# Designing a minibinder for a helix-turn-helix regulator

The target is a helix-turn-helix transcriptional regulator from Eubacteriales, possibly just one domain of the full protein. The binding site spans helices and neighboring loop residues, mixing charged and polar side chains with a few hydrophobic ones.

Target sequence: MAKQTKVDILIKARDLFNEYGYNNVSMRNVADALGMSVGNLTYYFKKKEDLIEEVVAYKHKNYKKIDIPESLQDLNELFLNSLSIQNENAYYFKHYDQLSQISPKIYKFQLDFIKELKEFLKESFLNLQNSNLIQECTIPNQIENIIECILTILIYKPVGTKELDEHDSIKNTLNCLWSIIFMFLTDKGKSIYLNSISNQFQ

Starting minibinder, 80 residues: MSKYLEAKQAASPEVKKKFKEATRLIDEMVEAQNDPEKNRELAEKLMAVLQEIKDLGKGEVADYFFKMNAPKLYKEYMSQ

At the outset, the binder's first helix lies against target I66, E77 and L80. Its second helix runs past target D67, E70 and Q73 to the stretch from K188 to N195, and its fourth meets target Q73 and Q200.

All structures and binding changes here come from a computational model, with nothing measured. Each variant is built from and compared with the best design so far, called the template.

## 1. I26N

Binder I26, in helix 2, only grazes target S196. What happens when a polar asparagine takes its place?

The substitution is predicted to be tolerated, with binding about the same, and the template keeps I26. N26 forms a hydrogen bond to target S196, and binder Y4 gains one to target E77, while binder N69 loses its bond to target Q73. These changes may offset one another, and a new hydrogen bond often earns little because it replaces bonds to water.

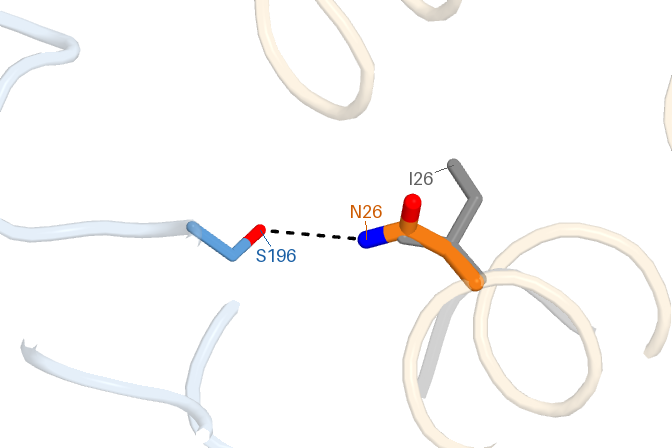
I26N beside target S196, with the old side chain in gray, the new one in orange and the target in blue. Throughout, dashed lines are the polar contacts of just the one model drawn; the discussion ignores those that don't recur across predictions.

## 2. Q9M and T23P

Binder Q9, in helix 1, rests against target I66, and binder T23, in helix 2, touches target Q73. How does the design fare with methionine at 9 and proline at 23?

Computed binding goes down sharply, and neither substitution is kept. The model cannot place this variant on the target with confidence. Proline is a plausible cause, since it lacks the backbone NH that helps hold a helix together, but the two effects cannot be separated.

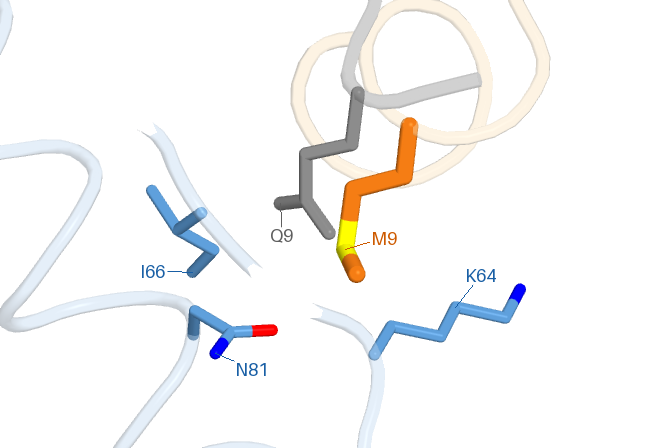
Q9M with target K64, I66 and N81.

## 3. K58Q

Binder K58 sits in a loop and makes no lasting contact with the target. What follows from exchanging its positive charge for neutral glutamine?

Predicted binding is essentially unchanged, so the template stays as it is. Q58 does not engage the target either, which suggests that the position is too remote for this exchange to matter.

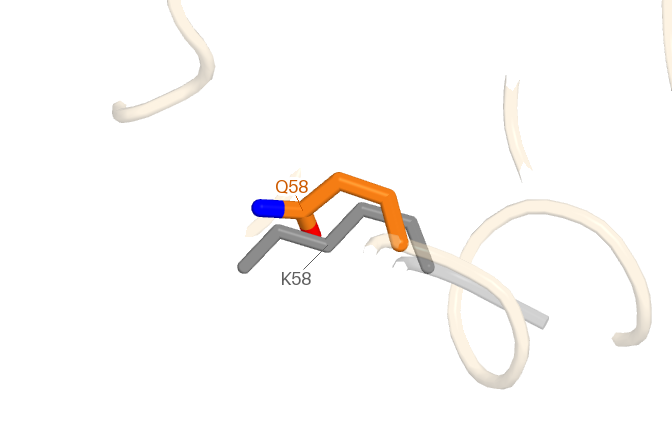
K58Q, with no target residue near enough to be drawn.

## 4. K8A

Binder K8, in helix 1, lies along target E77 and forms a salt bridge with it. What does trimming it to alanine do?

The result is a large predicted loss, and K8 stays. No reliable bound arrangement emerges. Alanine suits a helix well, so the likelier problem is the removal of the charge and reach that let lysine pair with the glutamate.

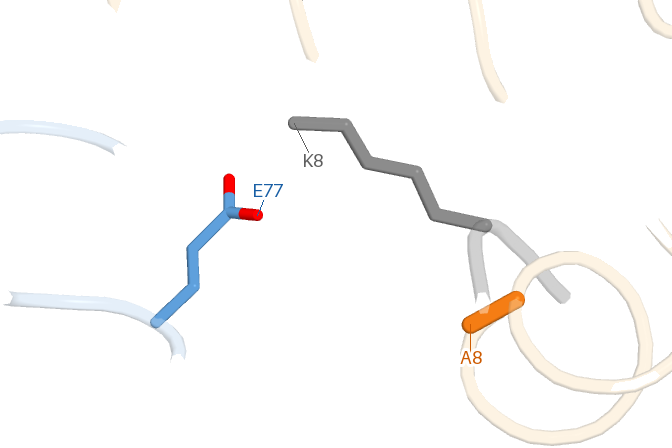
K8A laid onto the template's pose, beside target E77.

## 5. N69M

Binder N69, in helix 4, touches target Q73 and makes a hydrogen bond to it. How does the longer, nonpolar methionine compare?

Predicted binding is stronger, and this variant becomes the template. M69 still leans on target Q73, without the hydrogen bond, and binder Y4 gains a hydrogen bond to target E77. Variant 1 includes the same exchange of bonds without a benefit, so the gain may come from how methionine fits against Q73. Even a polar side chain such as glutamine offers a carbon stem for nonpolar contact.

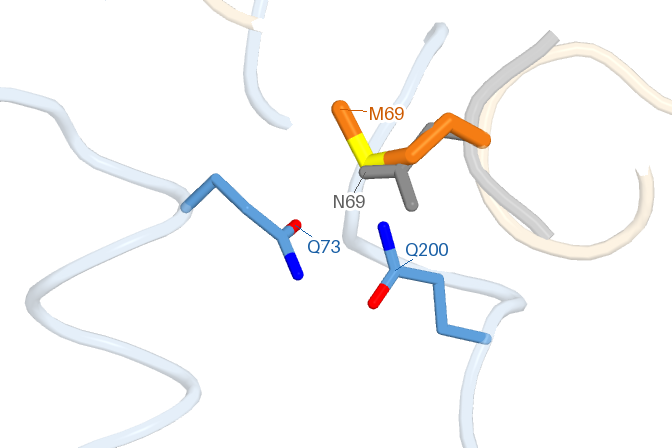
N69M with target Q73 and Q200.

## 6. K8F

In the new template, binder K8 still pairs with target E77. What if a bulky aromatic phenylalanine stands there?

The substitution is predicted to be severely damaging and is not carried forward. The model finds no convincing way to seat the binder. A ring offers plenty of surface but no positive charge, so bulk alone seems a poor match for the target's carboxylate.

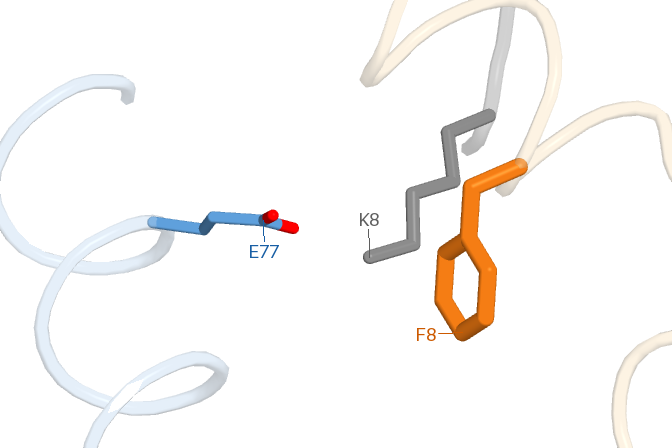
K8F laid onto the template's pose, next to target E77.

## 7. D27T

Binder D27, in helix 2, sits against target I192. How does an uncharged, branched threonine do here?

Predicted binding is far weaker, and the template retains D27. The complex is too uncertain for its contacts to explain why. Threonine branches right next to the backbone, which may strain the helix or fit the available space badly.

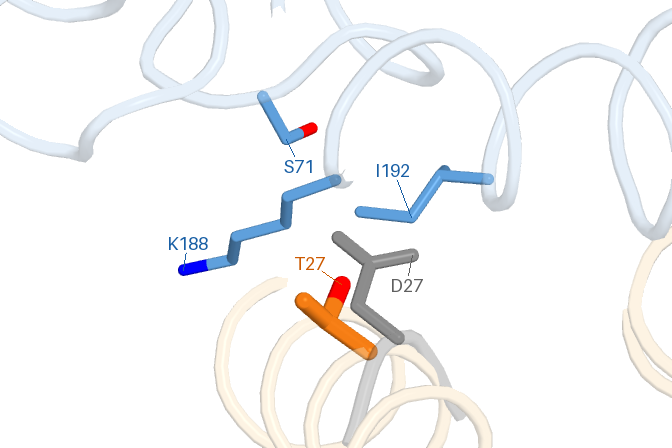
D27T among target S71, K188 and I192.

## 8. T23L

Binder T23 contacts target Q73 from helix 2. What comes of putting a larger, hydrophobic leucine there?

Computed binding goes down steeply, so T23 remains. The variant has no dependable placement on the target. Leucine is normally comfortable in a helix, which points to crowding near target Q73 or to the missing hydroxyl. A preference for a small polar residue would also fit the proline-containing variant, though that one changes Q9 too.

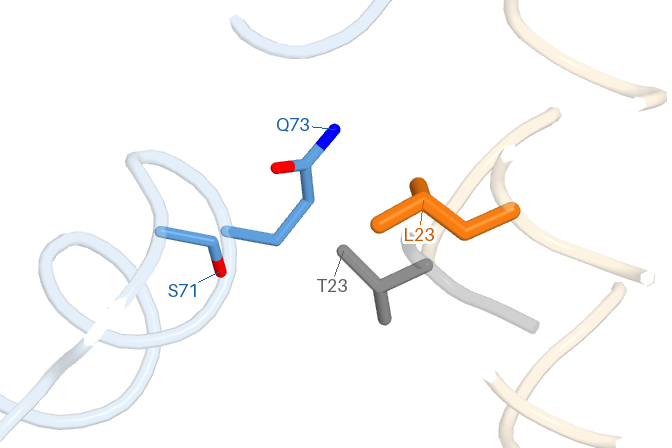
T23L with target S71 and Q73.

## 9. M69L

Binder M69 rests on target Q73. What is the effect of leucine, which is similar in size and also hydrophobic?

It brings a large predicted loss, and the template keeps M69. The model no longer settles on a bound arrangement. Hydrophobicity alone is apparently not enough here: leucine forks early and has less reach than methionine, so its shape may not suit the surface around target Q73.

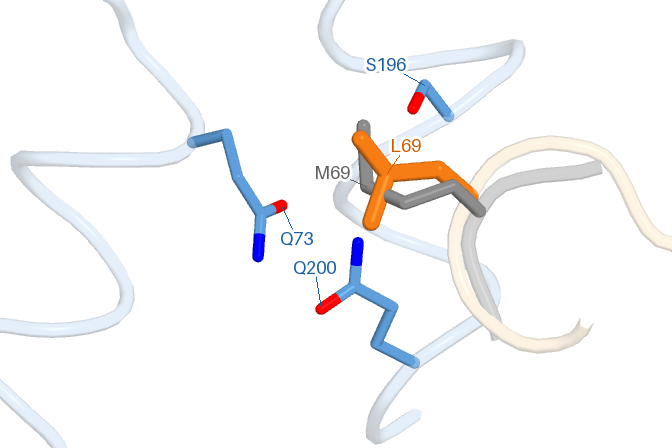
M69L with target Q73, S196 and Q200.

## 10. S2K and D27N

Binder S2, at the start of helix 1, has no persistent target contact, while binder D27 touches target I192. What happens with lysine at 2 and asparagine at 27?

The pair is predicted to be advantageous, and both substitutions enter the template. K2 forms a salt bridge with target E88. N27 stays against target I192 and adds a hydrogen bond to target Q73. Elsewhere, binder M69 gains contact with target E77 and a backbone hydrogen bond to target S196, although binder E6 now sits near the like charge of target E88.

Lysine plausibly complements the acidic surface, while asparagine preserves the shape of aspartate, as threonine does not, and can donate a hydrogen bond. Neither substitution can be credited alone.

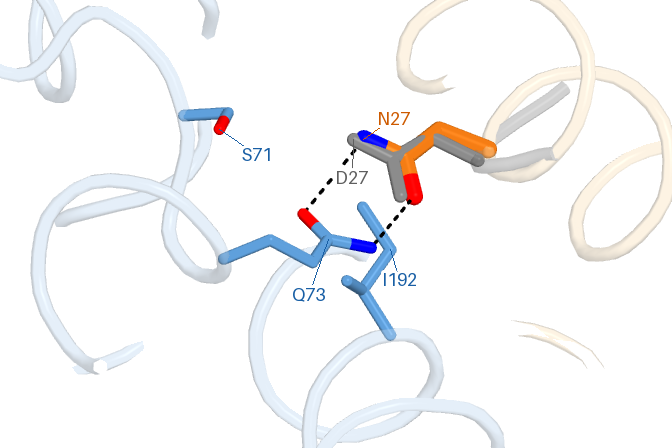
D27N with target S71, Q73 and I192.

## 11. M69F

Binder M69 now touches target Q73 and E77 and has a backbone hydrogen bond to target S196. How does phenylalanine fare in this setting?

Computed binding goes up, and F69 joins the template. It keeps all of those contacts, and binder Q9 gains a hydrogen bond to target N81. Since position 69 has the same partners as before, the benefit may lie in a closer fit or a small adjustment of the interface. A flat ring, like a flexible methionine, may extend along the target's side chains in a way that leucine cannot.

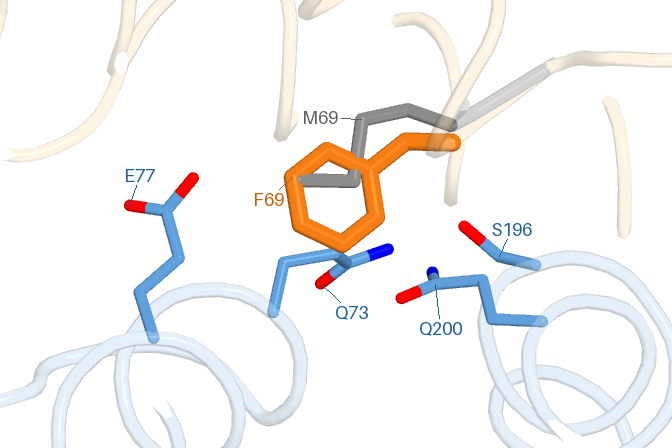
M69F with target Q73, E77, S196 and Q200.

## 12. Q9D and N27D

Binder Q9 makes a hydrogen bond to target N81, and binder N27 makes one to target Q73 while touching target I192. What if both amides become aspartates?

Predicted binding is much weaker, and both amides stay. The binder's position on the target becomes uncertain. The substitutions remove hydrogen bond donors and add negative charge facing an already acidic site, either of which could hurt. Earlier templates accommodate D27, so Q9D or the combination may account for much of the loss, but this variant cannot settle that.

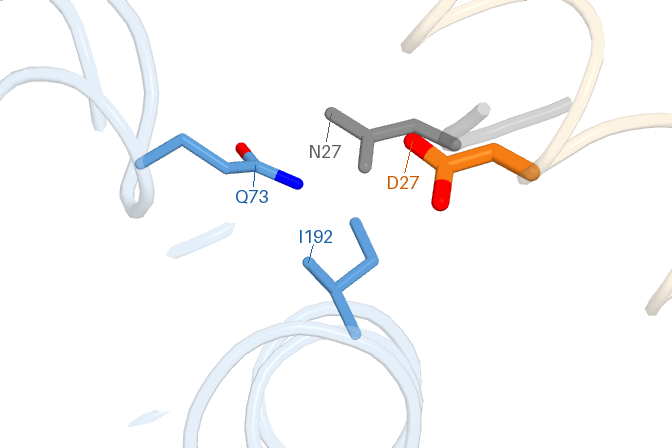
N27D laid onto the template's pose, with target Q73 and I192.

## 13. K8A

Binder K8 retains its salt bridge to target E77 in a template that now carries K2, N27 and F69. How does alanine at 8 behave in this background?

Once again there is a large predicted loss, and K8 is kept. The model gives no trustworthy complex. The contacts gained since variant 4 apparently cannot make up for the missing lysine.

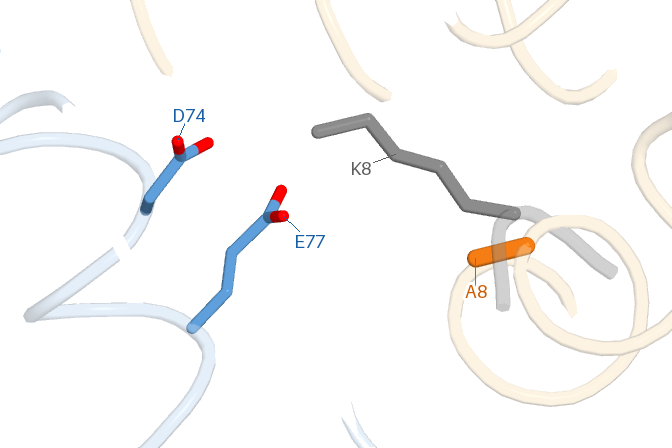
K8A laid onto the template's pose, with target D74 and E77.

## 14. K8L

Binder K8 lies against target E77 as well as pairing with its charge. What does leucine, with a sizable aliphatic side chain, do in its place?

It is predicted to be highly damaging, leaving the template unchanged. This variant also lacks a well-defined binding position. Small, aromatic and aliphatic replacements all fare poorly, and their shared lack of a positive charge is the simplest explanation.

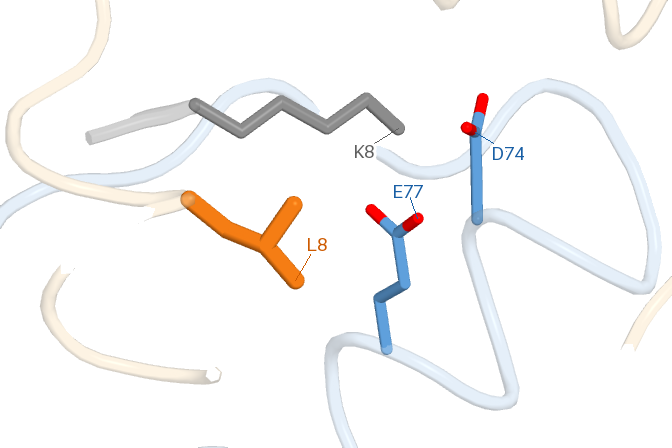
K8L with target D74 and E77.

## 15. L5A

Binder L5, in helix 1, nestles among target E77, L80 and N81. What happens when it is shortened to alanine?

Computed binding goes down a long way, and L5 stays. A5 makes no consistent contact, the binder shifts on the target, and binder Q9 loses its hydrogen bond to target N81. Leucine probably fills space against the target helix and thereby holds nearby polar groups in register.

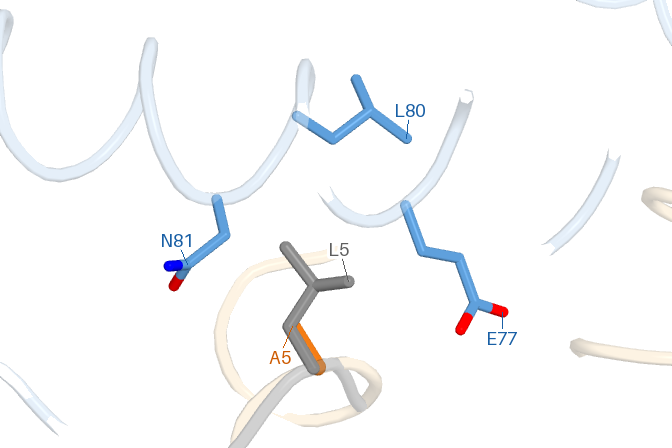
L5A with target E77, L80 and N81.

## The resulting design

The best design is variant 11, which differs from the start by S2K, D27N and N69F. Its predicted binding is far stronger than that of the starting design, and its interface is modelled with confidence.

Final sequence: MKKYLEAKQAASPEVKKKFKEATRLINEMVEAQNDPEKNRELAEKLMAVLQEIKDLGKGEVADYFFKMFAPKLYKEYMSQ

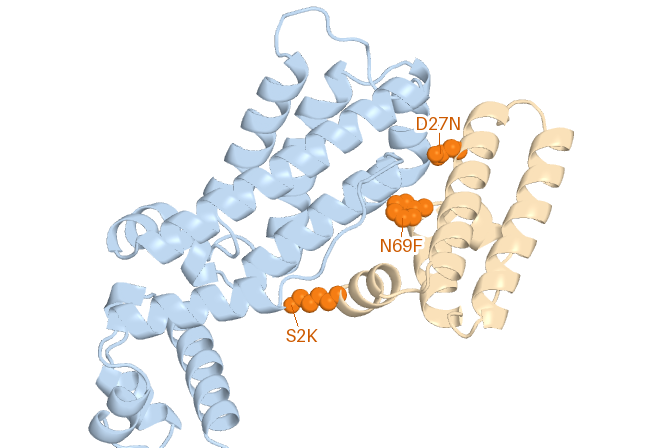
The whole final complex, with the target in pale blue, the binder in pale orange and the side chains that differ from the start as orange spheres.

## What this target wants from a binder

The predictions favor a first helix anchored around target E77, with a positive lysine at binder position 8 and a space-filling leucine at 5. Binder Y4 and Q9 add hydrogen bonds to target E77 and N81. Binder K2 reaches target E88, although its benefit is seen only together with N27.

Around target Q73, the predictions favor a small polar threonine at binder position 23, an asparagine at 27 and a nonpolar side chain with reach at 69, where phenylalanine does better than methionine. Helix 2 also supplies salt bridges from binder K16, K20 and E31 to target D67, E70 and K188, respectively, and sets binder V30 against target S191, I192 and N195. No variant tests these last positions, so their importance is unknown.

The substitutions to avoid, by these predictions, are uncharged residues in place of binder K8, alanine at 5, leucine at 23 or 69, and threonine at 27. Proline at 23 and added negative charge at 9 and 27 also look unfavorable, though that evidence comes from paired substitutions. Overall, the model favors positive charges and hydrogen bond donors facing the target's acidic and polar groups, supported by nonpolar side chains whose shapes closely match the surface.